Scientist: The target is a bacterial secondary thiamine-phosphate synthase enzyme.

Target sequence: MKLSEVSVRTGRRYEFVSITEEVRRAVARSGVREGVCVVSSSHTTAAVTVNEDYDPDVARDLTAASEALINALDVSFEHAEGNSDSHLLASLFGQSETLLVRDGELQLGRWQGVFLAEFDGPRDRTVRVAVLAG

Starting minibinder: SYVEYSQLGQDLFMKLLALLIKLVKSDDKKEGEQIVKDIFDYANASIKKYSGDPDLVSRIQLLRFLVGQIFYKKFIKPEEDKNKNGHH

Predicted starting complex, target first:
Amino acid sequence: MKLSEVSVRTGRRYEFVSITEEVRRAVARSGVREGVCVVSSSHTTAAVTVNEDYDPDVARDLTAASEALINALDVSFEHAEGNSDSHLLASLFGQSETLLVRDGELQLGRWQGVFLAEFDGPRDRTVRVAVLAG
Amino acid sequence: SYVEYSQLGQDLFMKLLALLIKLVKSDDKKEGEQIVKDIFDYANASIKKYSGDPDLVSRIQLLRFLVGQIFYKKFIKPEEDKNKNGHH
């Protein structure tokens, strides 16, 4: 198993940041030709998800949709220092993604990318990339 | 393979999330009822199909709970609040 980290600086409370190229570089550096790549958040208030990484409007629309979802719940998160919205959204989108590695390359569909989904920014975030031969 | 199974499950979950966002944007109760039915039917079938992925199942269950809460807050609670203020 080859373990590495991707550092991500986020600038907004809710933000989807493409880390596709960072993950690709981690796979390339691993030396693994055939196997799996597990990409996981180290944080309870940020998620890792695969989505369209071609049209930047998709990430912006996901951010806006996340805000609309929290607003529609009409949940008063008592004691403003709480970040219950952030934990909920991170749980909903998920903490990790598992992808194939073939011929030394991360296998993504034509339009797919890997995102760090920030729900409690701005922050410095760590994403773990584990590449396993198999 | 497990990776292909996991990726298909994630694609399915993203379709459920898109339906949830459609519910969030809906202002028509009858439209909202149909969206909720579609979500529950699809989510329940998906829980059976992807029972080998407990993390995915848990996220689908959370999504189902949120659907119920959103529908209640948007279309049920306002009518209940009005009826509680009424008299015979």
């Amino acid at each position: 198993m080859k373990l590495s980290e991707v550092s991500v600086r986020t600038g907004r409370r809710y933000e989807f940041v493409s880390i596709t190229e960072e993950v690709r570089r981690a796979v390339a550096r691993s030396g693994v030709r055939e196997g799996v790549c597990v990409v996981s958040s180290s944080h309870t208030t940020a998620a890792v998800t695969v989505n369209e990484d071609y049209d930047p409007d998709v990430a912006r629309d996901l951010t806006a949709a996340s805000e609309a979802l929290i607003n529609a719940l009409d949940v008063s998160f008592e004691h403003a220092e709480g970040n219950s919205d952030s934990h909920l959204l991170a749980s909903l989108f998920g903490q990790s993604e598992t992808l194939l590695v073939r011929d030394g390359e991360l296998q993504l569909g034509r339009w797919q990318g890997v995102f760090l989904a920030e729900f409690d920014g701005p922050r410095d975030r760590t994403v773990r990339v584990a590449v396993l031969a198999g | 393979s497990y990776v292909e199974y996991s990726q298909l499950g994630q694609d399915l979950f993203m379709k459920l999330l898109a339906l949830l966002i459609k519910l969030v944007k809906s202002d028509d109760k009858k439209e909202g009822e149909q969206i909720v039915k579609d979500i529950f039917d699809y989510a329940n079938a998906s829980i059976k199909k992807y029972s080998g992925d407990p993390d995915l199942v848990s996220r689908i269950q959370l999504l189902r709970f949120l659907v119920g809460q959103i529908f209640y807050k948007k279309f049920i609670k306002p009518e209940e609040d009005k009826n509680k203020n009424g008299h015979h």

Colleague: All the structures and binding outcomes here are computed predictions, with no measurements behind them.

Scientist: The first round makes the binder swaps Arg59His/Ile70Met, both in helix 3. What happens?

Colleague: Arg59 hydrogen-bonds to the backbone of target Leu92 and Phe93 and rests against Gly94, while binder Ile70 meets target Ala72 and Leu73. The pair is predicted to be very damaging. No reliable bound arrangement emerges, perhaps because histidine cannot reach that backbone, though either swap could be responsible.

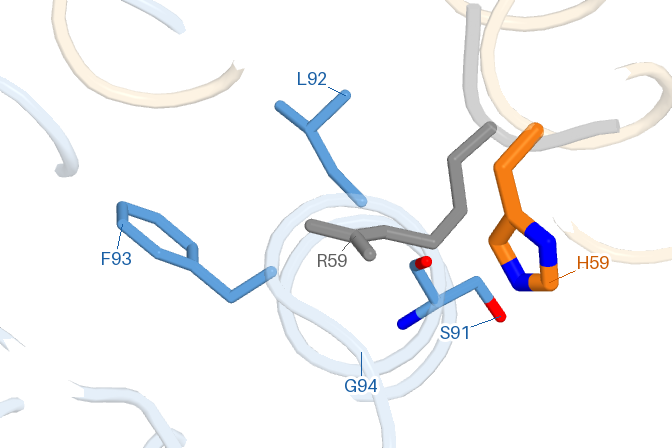
Arg59His overlaid on the earlier pose near target Ser91 to Gly94, with the old side chain gray, the new one orange and target residues blue. Here and below, any dashes link polar atoms that lie close in one sampled model; some don't hold up in repeat predictions, and the text doesn't count them.

Scientist: What about Met14Asn, in helix 1?

Colleague: Met14 lies against target Phe93. The variant is predicted to bind better and becomes the best design so far. Asn14 hydrogen-bonds to the backbone of target Val50, as binder Gln10 now does too. A short amide probably suits the polar groups of this strand, outweighing some packing lost elsewhere.

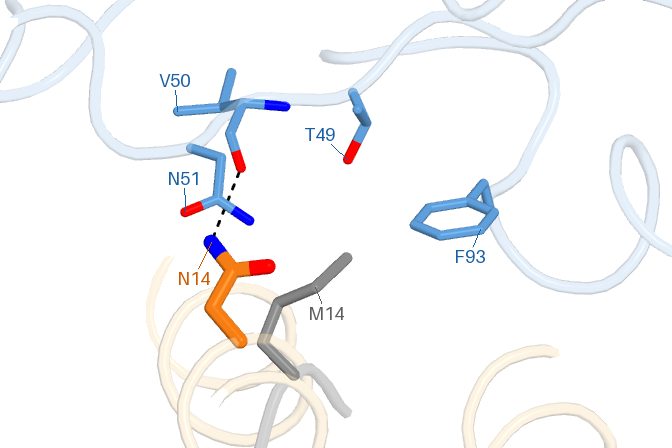
Met14Asn beside target Thr49, Val50, Asn51 and Phe93.

Scientist: Keeping Asn14, how does Leu17Asn/Arg59His fare?

Colleague: Leu17 nestles against target Leu62 and Phe93, and binder Arg59 holds the target backbone at Leu92 and Phe93. The predicted effect is strongly negative, with no trustworthy placement of the binder. Asparagine may suit that greasy patch poorly, but the accompanying histidine prevents a separate verdict.

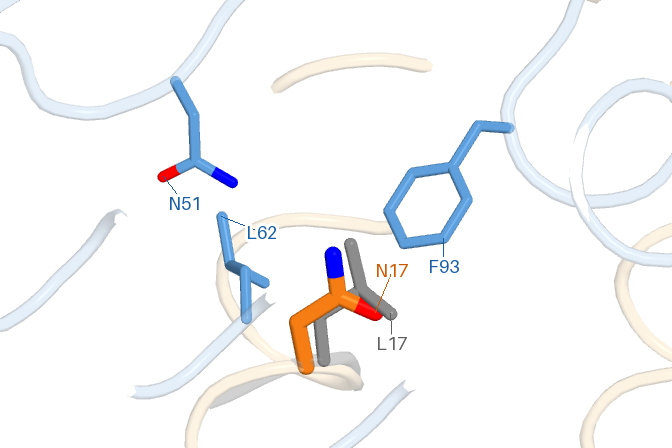
Leu17Asn superimposed on the earlier pose, with target Asn51, Leu62 and Phe93.

Scientist: And Glu4Tyr, near the start of helix 1?

Colleague: Glu4 only grazes target Leu100. This variant is predicted to bind worse. The tyrosine finds no lasting partner, and binder Gln10 loses its bond to target Val50. The contacts do not show why a peripheral swap would do that.

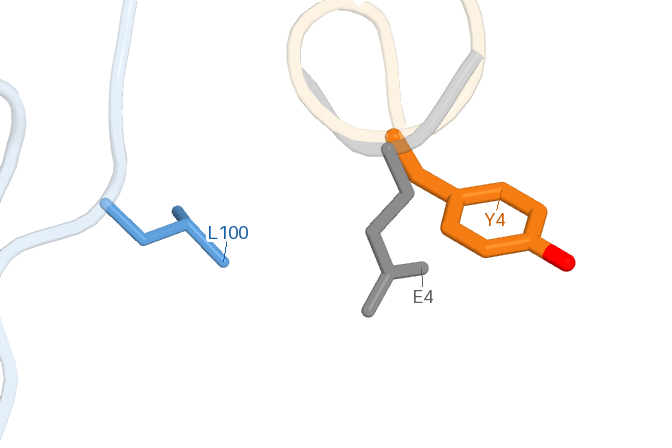
Glu4Tyr next to target Leu100.

Scientist: What does Gln7Arg do, one helical turn along?

Colleague: Gln7 brushes target Thr98, Leu99, Leu100 and Gln107. The swap is predicted to be tolerated, without a gain, so glutamine stays. Arg7 forms a salt bridge with target Glu97, bonds to the Thr98 backbone and touches Val50 and Leu99. However, binder Gln10 loses its bonds to target Thr49 and Val50, so the changes may cancel.

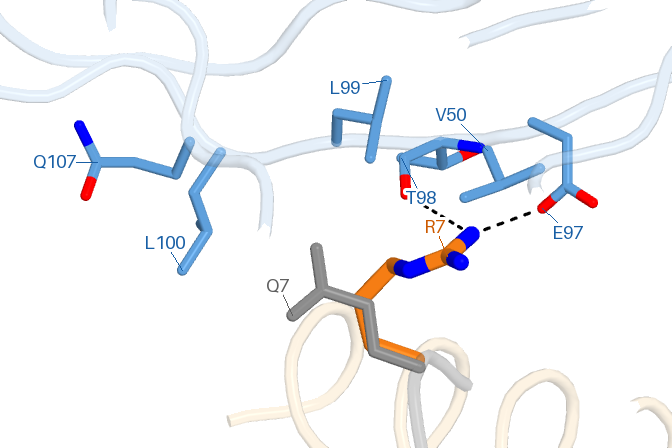
Gln7Arg among target Val50, Glu97 to Leu100, and Gln107.

Scientist: How about Gln10His/Val24Ile, both in helix 1?

Colleague: Gln10 bonds to target Thr49 and Val50 and leans on Glu97; binder Val24 covers target Ala65 and Ala68. The design is predicted to bind far worse. His10 bonds to target Val50 and Glu97 but not Thr49. Ile24 keeps the same partners, while binder Leu17 and Leu20 lose packing. Either bulkier side chain might unsettle the helix.

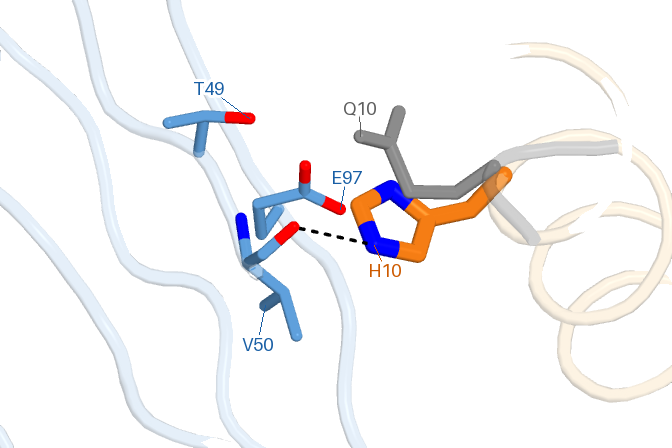
Gln10His with target Thr49, Val50 and Glu97.

Scientist: What comes of Arg59Ile?

Colleague: Arg59 supplies the hydrogen bonds to the backbone of target Leu92 and Phe93. The swap is predicted to be severely damaging, leaving no dependable model of the complex. Isoleucine's side chain cannot donate hydrogen bonds, which suggests that those bonds at the end of a target helix help anchor the binder.

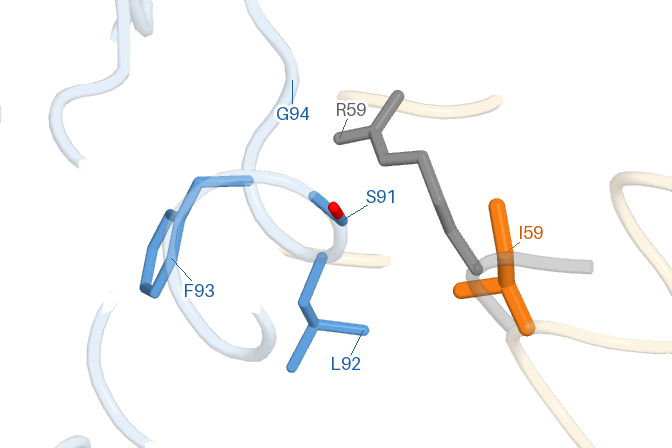
Arg59Ile near target Ser91, Leu92, Phe93 and Gly94.

Scientist: And Ser6Leu, in helix 1?

Colleague: Ser6 has no consistent contact with the target. The predicted effect is positive, making this the best design so far. Leu6 reaches target Thr98, and binder Asn14 adds a bond to target Asn51. Leucine may help through extra packing or because it favors a helix more than serine does.

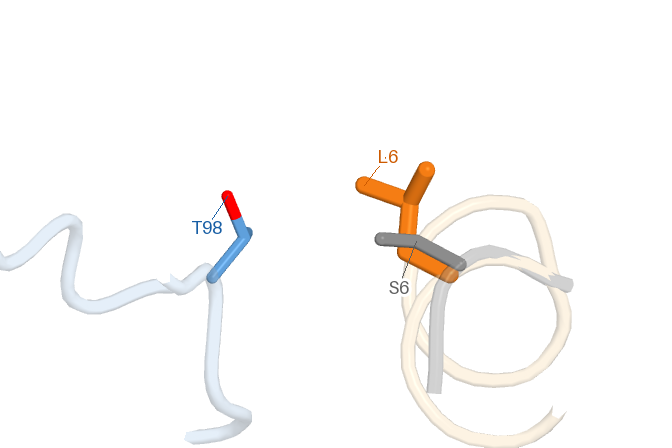
Ser6Leu beside target Thr98.

Scientist: With Leu6 carried forward, what does Glu4Asp/Leu66Val do?

Colleague: Glu4 now rests on target Leu100, and binder Leu66, in helix 3, meets target Leu69 and Leu73. The predicted effect is negative, and large. Asp4 scarcely reaches its partner, whereas Val66 keeps both. Binder Gln10 and Asp11 lose their respective bonds to target Val50 and Gln112. Shorter side chains may loosen the fit, but neither swap is isolated.

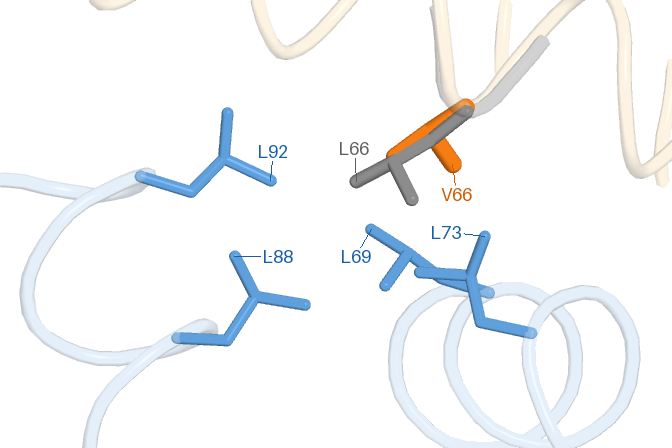
Leu66Val with target Leu69, Leu73, Leu88 and Leu92.

Scientist: How does Arg59Gln compare?

Colleague: Besides its backbone bonds, Arg59 presses against target Leu92 and Gly94. With glutamine, the design is predicted to bind worse. Gln59 preserves the bonds but loses that packing, and binder Gln10 and Asn14 shed bonds to the target strand. Donating hydrogen bonds probably makes it less costly than isoleucine, while arginine's length or charge seems to add more.

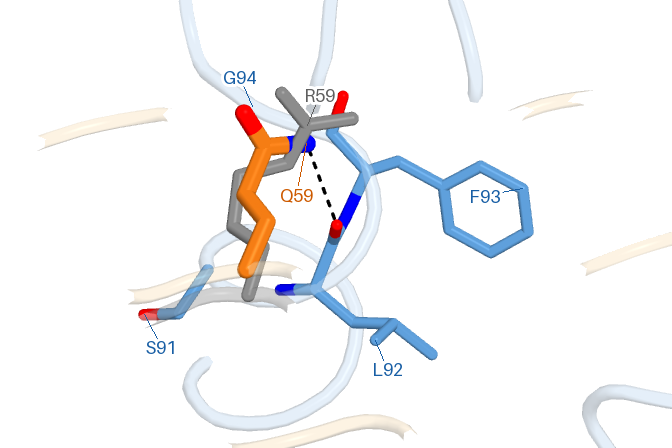
Arg59Gln alongside target Ser91 to Gly94.

Scientist: What about Leu20Tyr, in helix 1?

Colleague: Leu20 sits against Ala65 and Leu69 on a target helix. The swap is predicted to be highly damaging. Tyr20 keeps both partners and even bonds to their backbone, yet binder Leu6, Leu17 and Lys73 lose contacts. The large ring may wedge the surfaces apart, costing more than its hydrogen bonds return.

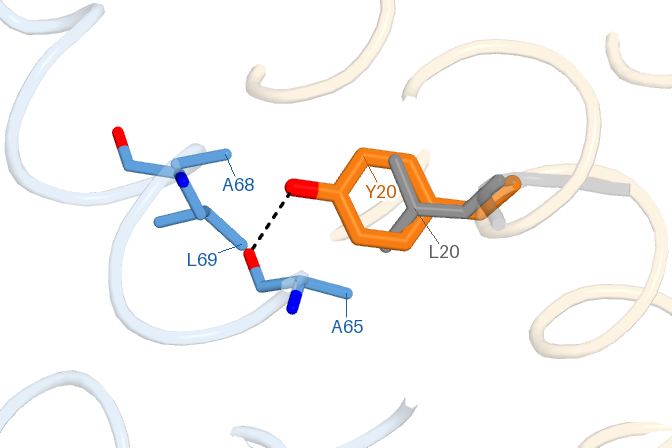
Leu20Tyr facing target Ala65, Ala68 and Leu69.

Scientist: And next door, Ile21Lys?

Colleague: Ile21 contacts target Asp61 and Leu62. The variant is predicted to bind much worse. Lys21 merely skims target Ala64, and the binder shifts, with its Tyr2 engaging the target strand around Leu99 as its Val3 loses contacts there. Despite the nearby aspartate, this position appears to need nonpolar packing more than positive charge.

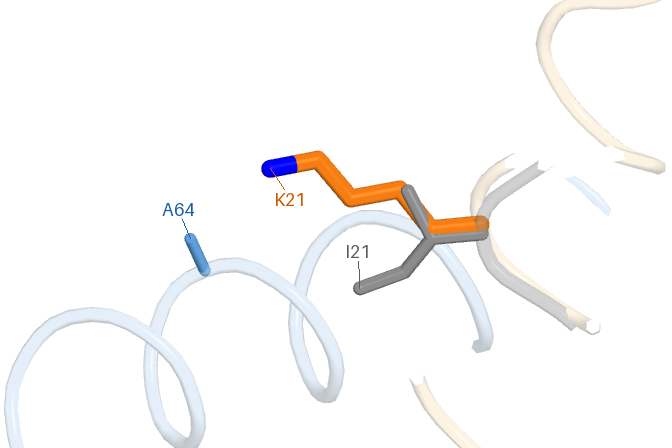
Ile21Lys near target Ala64, with the old binder overlaid on the new pose.

Scientist: What happens with Leu12Ala/Ile70Leu?

Colleague: Leu12, in helix 1, has no stable target contact, while Ile70 lies on target Ala68, Leu69 and Ala72. The pair is predicted to be advantageous and gives the best design so far. Ala12 stays off the target, Leu70 keeps the same partners, and binder Leu6 loses target Thr98. The contacts do not explain the gain; better helix formation from either swap is one possibility.

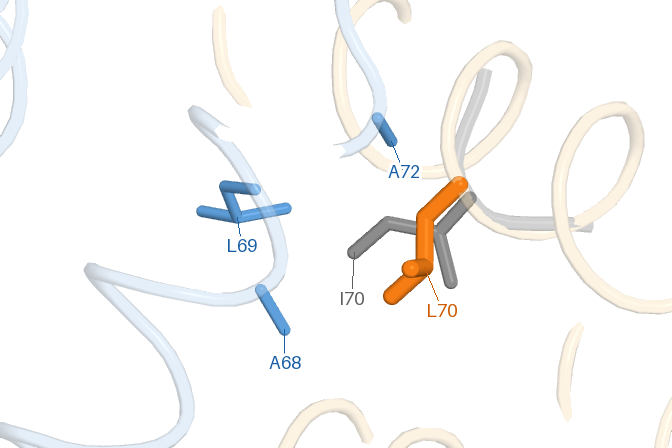
Ile70Leu against target Ala68, Leu69 and Ala72.

Scientist: Building on that, how does Glu4Phe/Lys25Gln do?

Colleague: Glu4 touches target Leu100, and binder Lys25, late in helix 1, forms a salt bridge with target Asp61. The predicted effect is neutral, so neither swap is kept. Both new residues hardly touch those partners, while binder Leu6 and Gln7 gain contacts along target Thr98 to Leu100, possibly compensating.

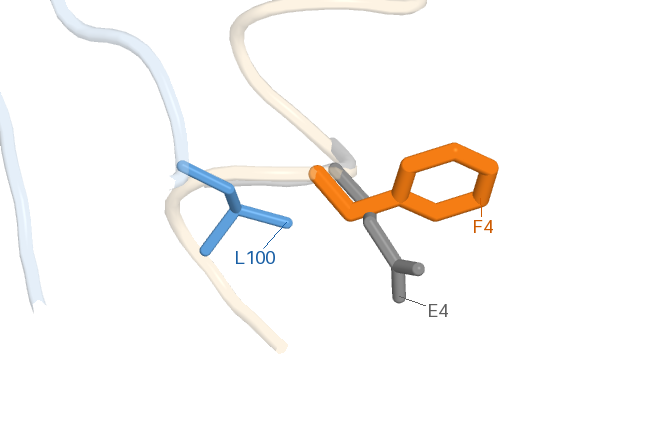
Glu4Phe beside target Leu100.

Scientist: What about Leu62Val, in the binder's helix 3?

Colleague: That leucine contacts target Leu88 and Leu92. Valine is predicted to be tolerated, with no advantage, and is not adopted. It reaches only target Leu92, suggesting that the Leu88 contact contributes little.

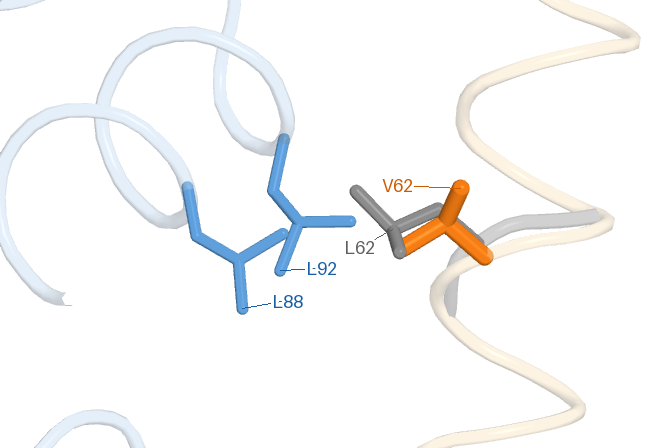
Binder Leu62Val with target Leu88 and Leu92.

Scientist: And Lys25Asn?

Colleague: Lys25 pairs with target Asp61. Predicted binding is about unchanged, and lysine stays. Asn25 makes no persistent contact, so the salt bridge looks dispensable, perhaps because water satisfies those charges nearly as well.

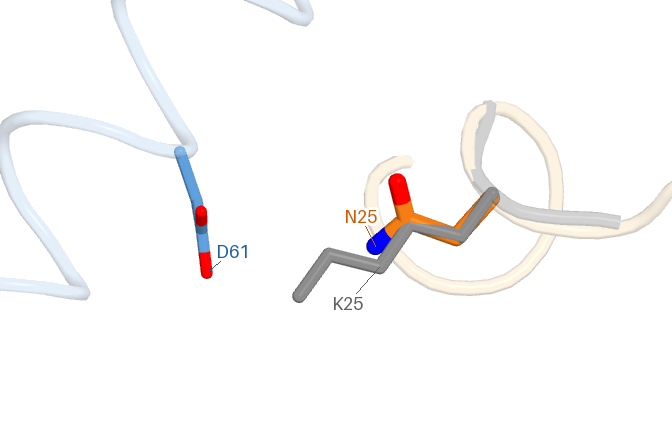
Lys25Asn near target Asp61.

Scientist: Which design ranks highest overall?

Colleague: The one carrying Ser6Leu/Leu12Ala/Met14Asn/Ile70Leu. It is predicted to bind far better than the start, with a confidently modelled interface.

Its sequence: SYVEYLQLGQDAFNKLLALLIKLVKSDDKKEGEQIVKDIFDYANASIKKYSGDPDLVSRIQLLRFLVGQLFYKKFIKPEEDKNKNGHH

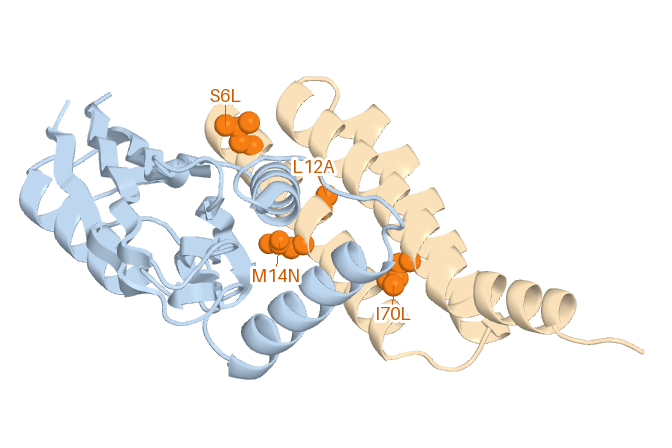
The whole final complex, with the target pale blue, the binder pale orange and side chains that differ from the start as orange spheres.

Scientist: So what does this target want from a binder?

Colleague: The predictions favor two polar anchors with nonpolar packing around them. One is binder Arg59, reaching the backbone of target Leu92 and Phe93. The other is the binder's amide pair, Gln10 and Asn14, bonding along target Thr49 to Asn51.

For packing, they favor medium-sized aliphatic side chains: binder Leu17, Leu20, Ile21, Val24, Leu66 and Leu70 cover the target from Asp61 to Leu73. Binder Phe13, Leu62 and Leu63 gather around target Leu92, and binder Val3 lies on target Thr98 to Leu100. Leucine is preferred over serine at binder position 6, while positions 7, 25 and 62 allow some variation.

They argue against replacing the binder's Arg59, putting tyrosine at its position 4 or 20, or placing lysine at 21. They also give little reason to add a hydrogen bond or salt bridge at the expense of existing contacts.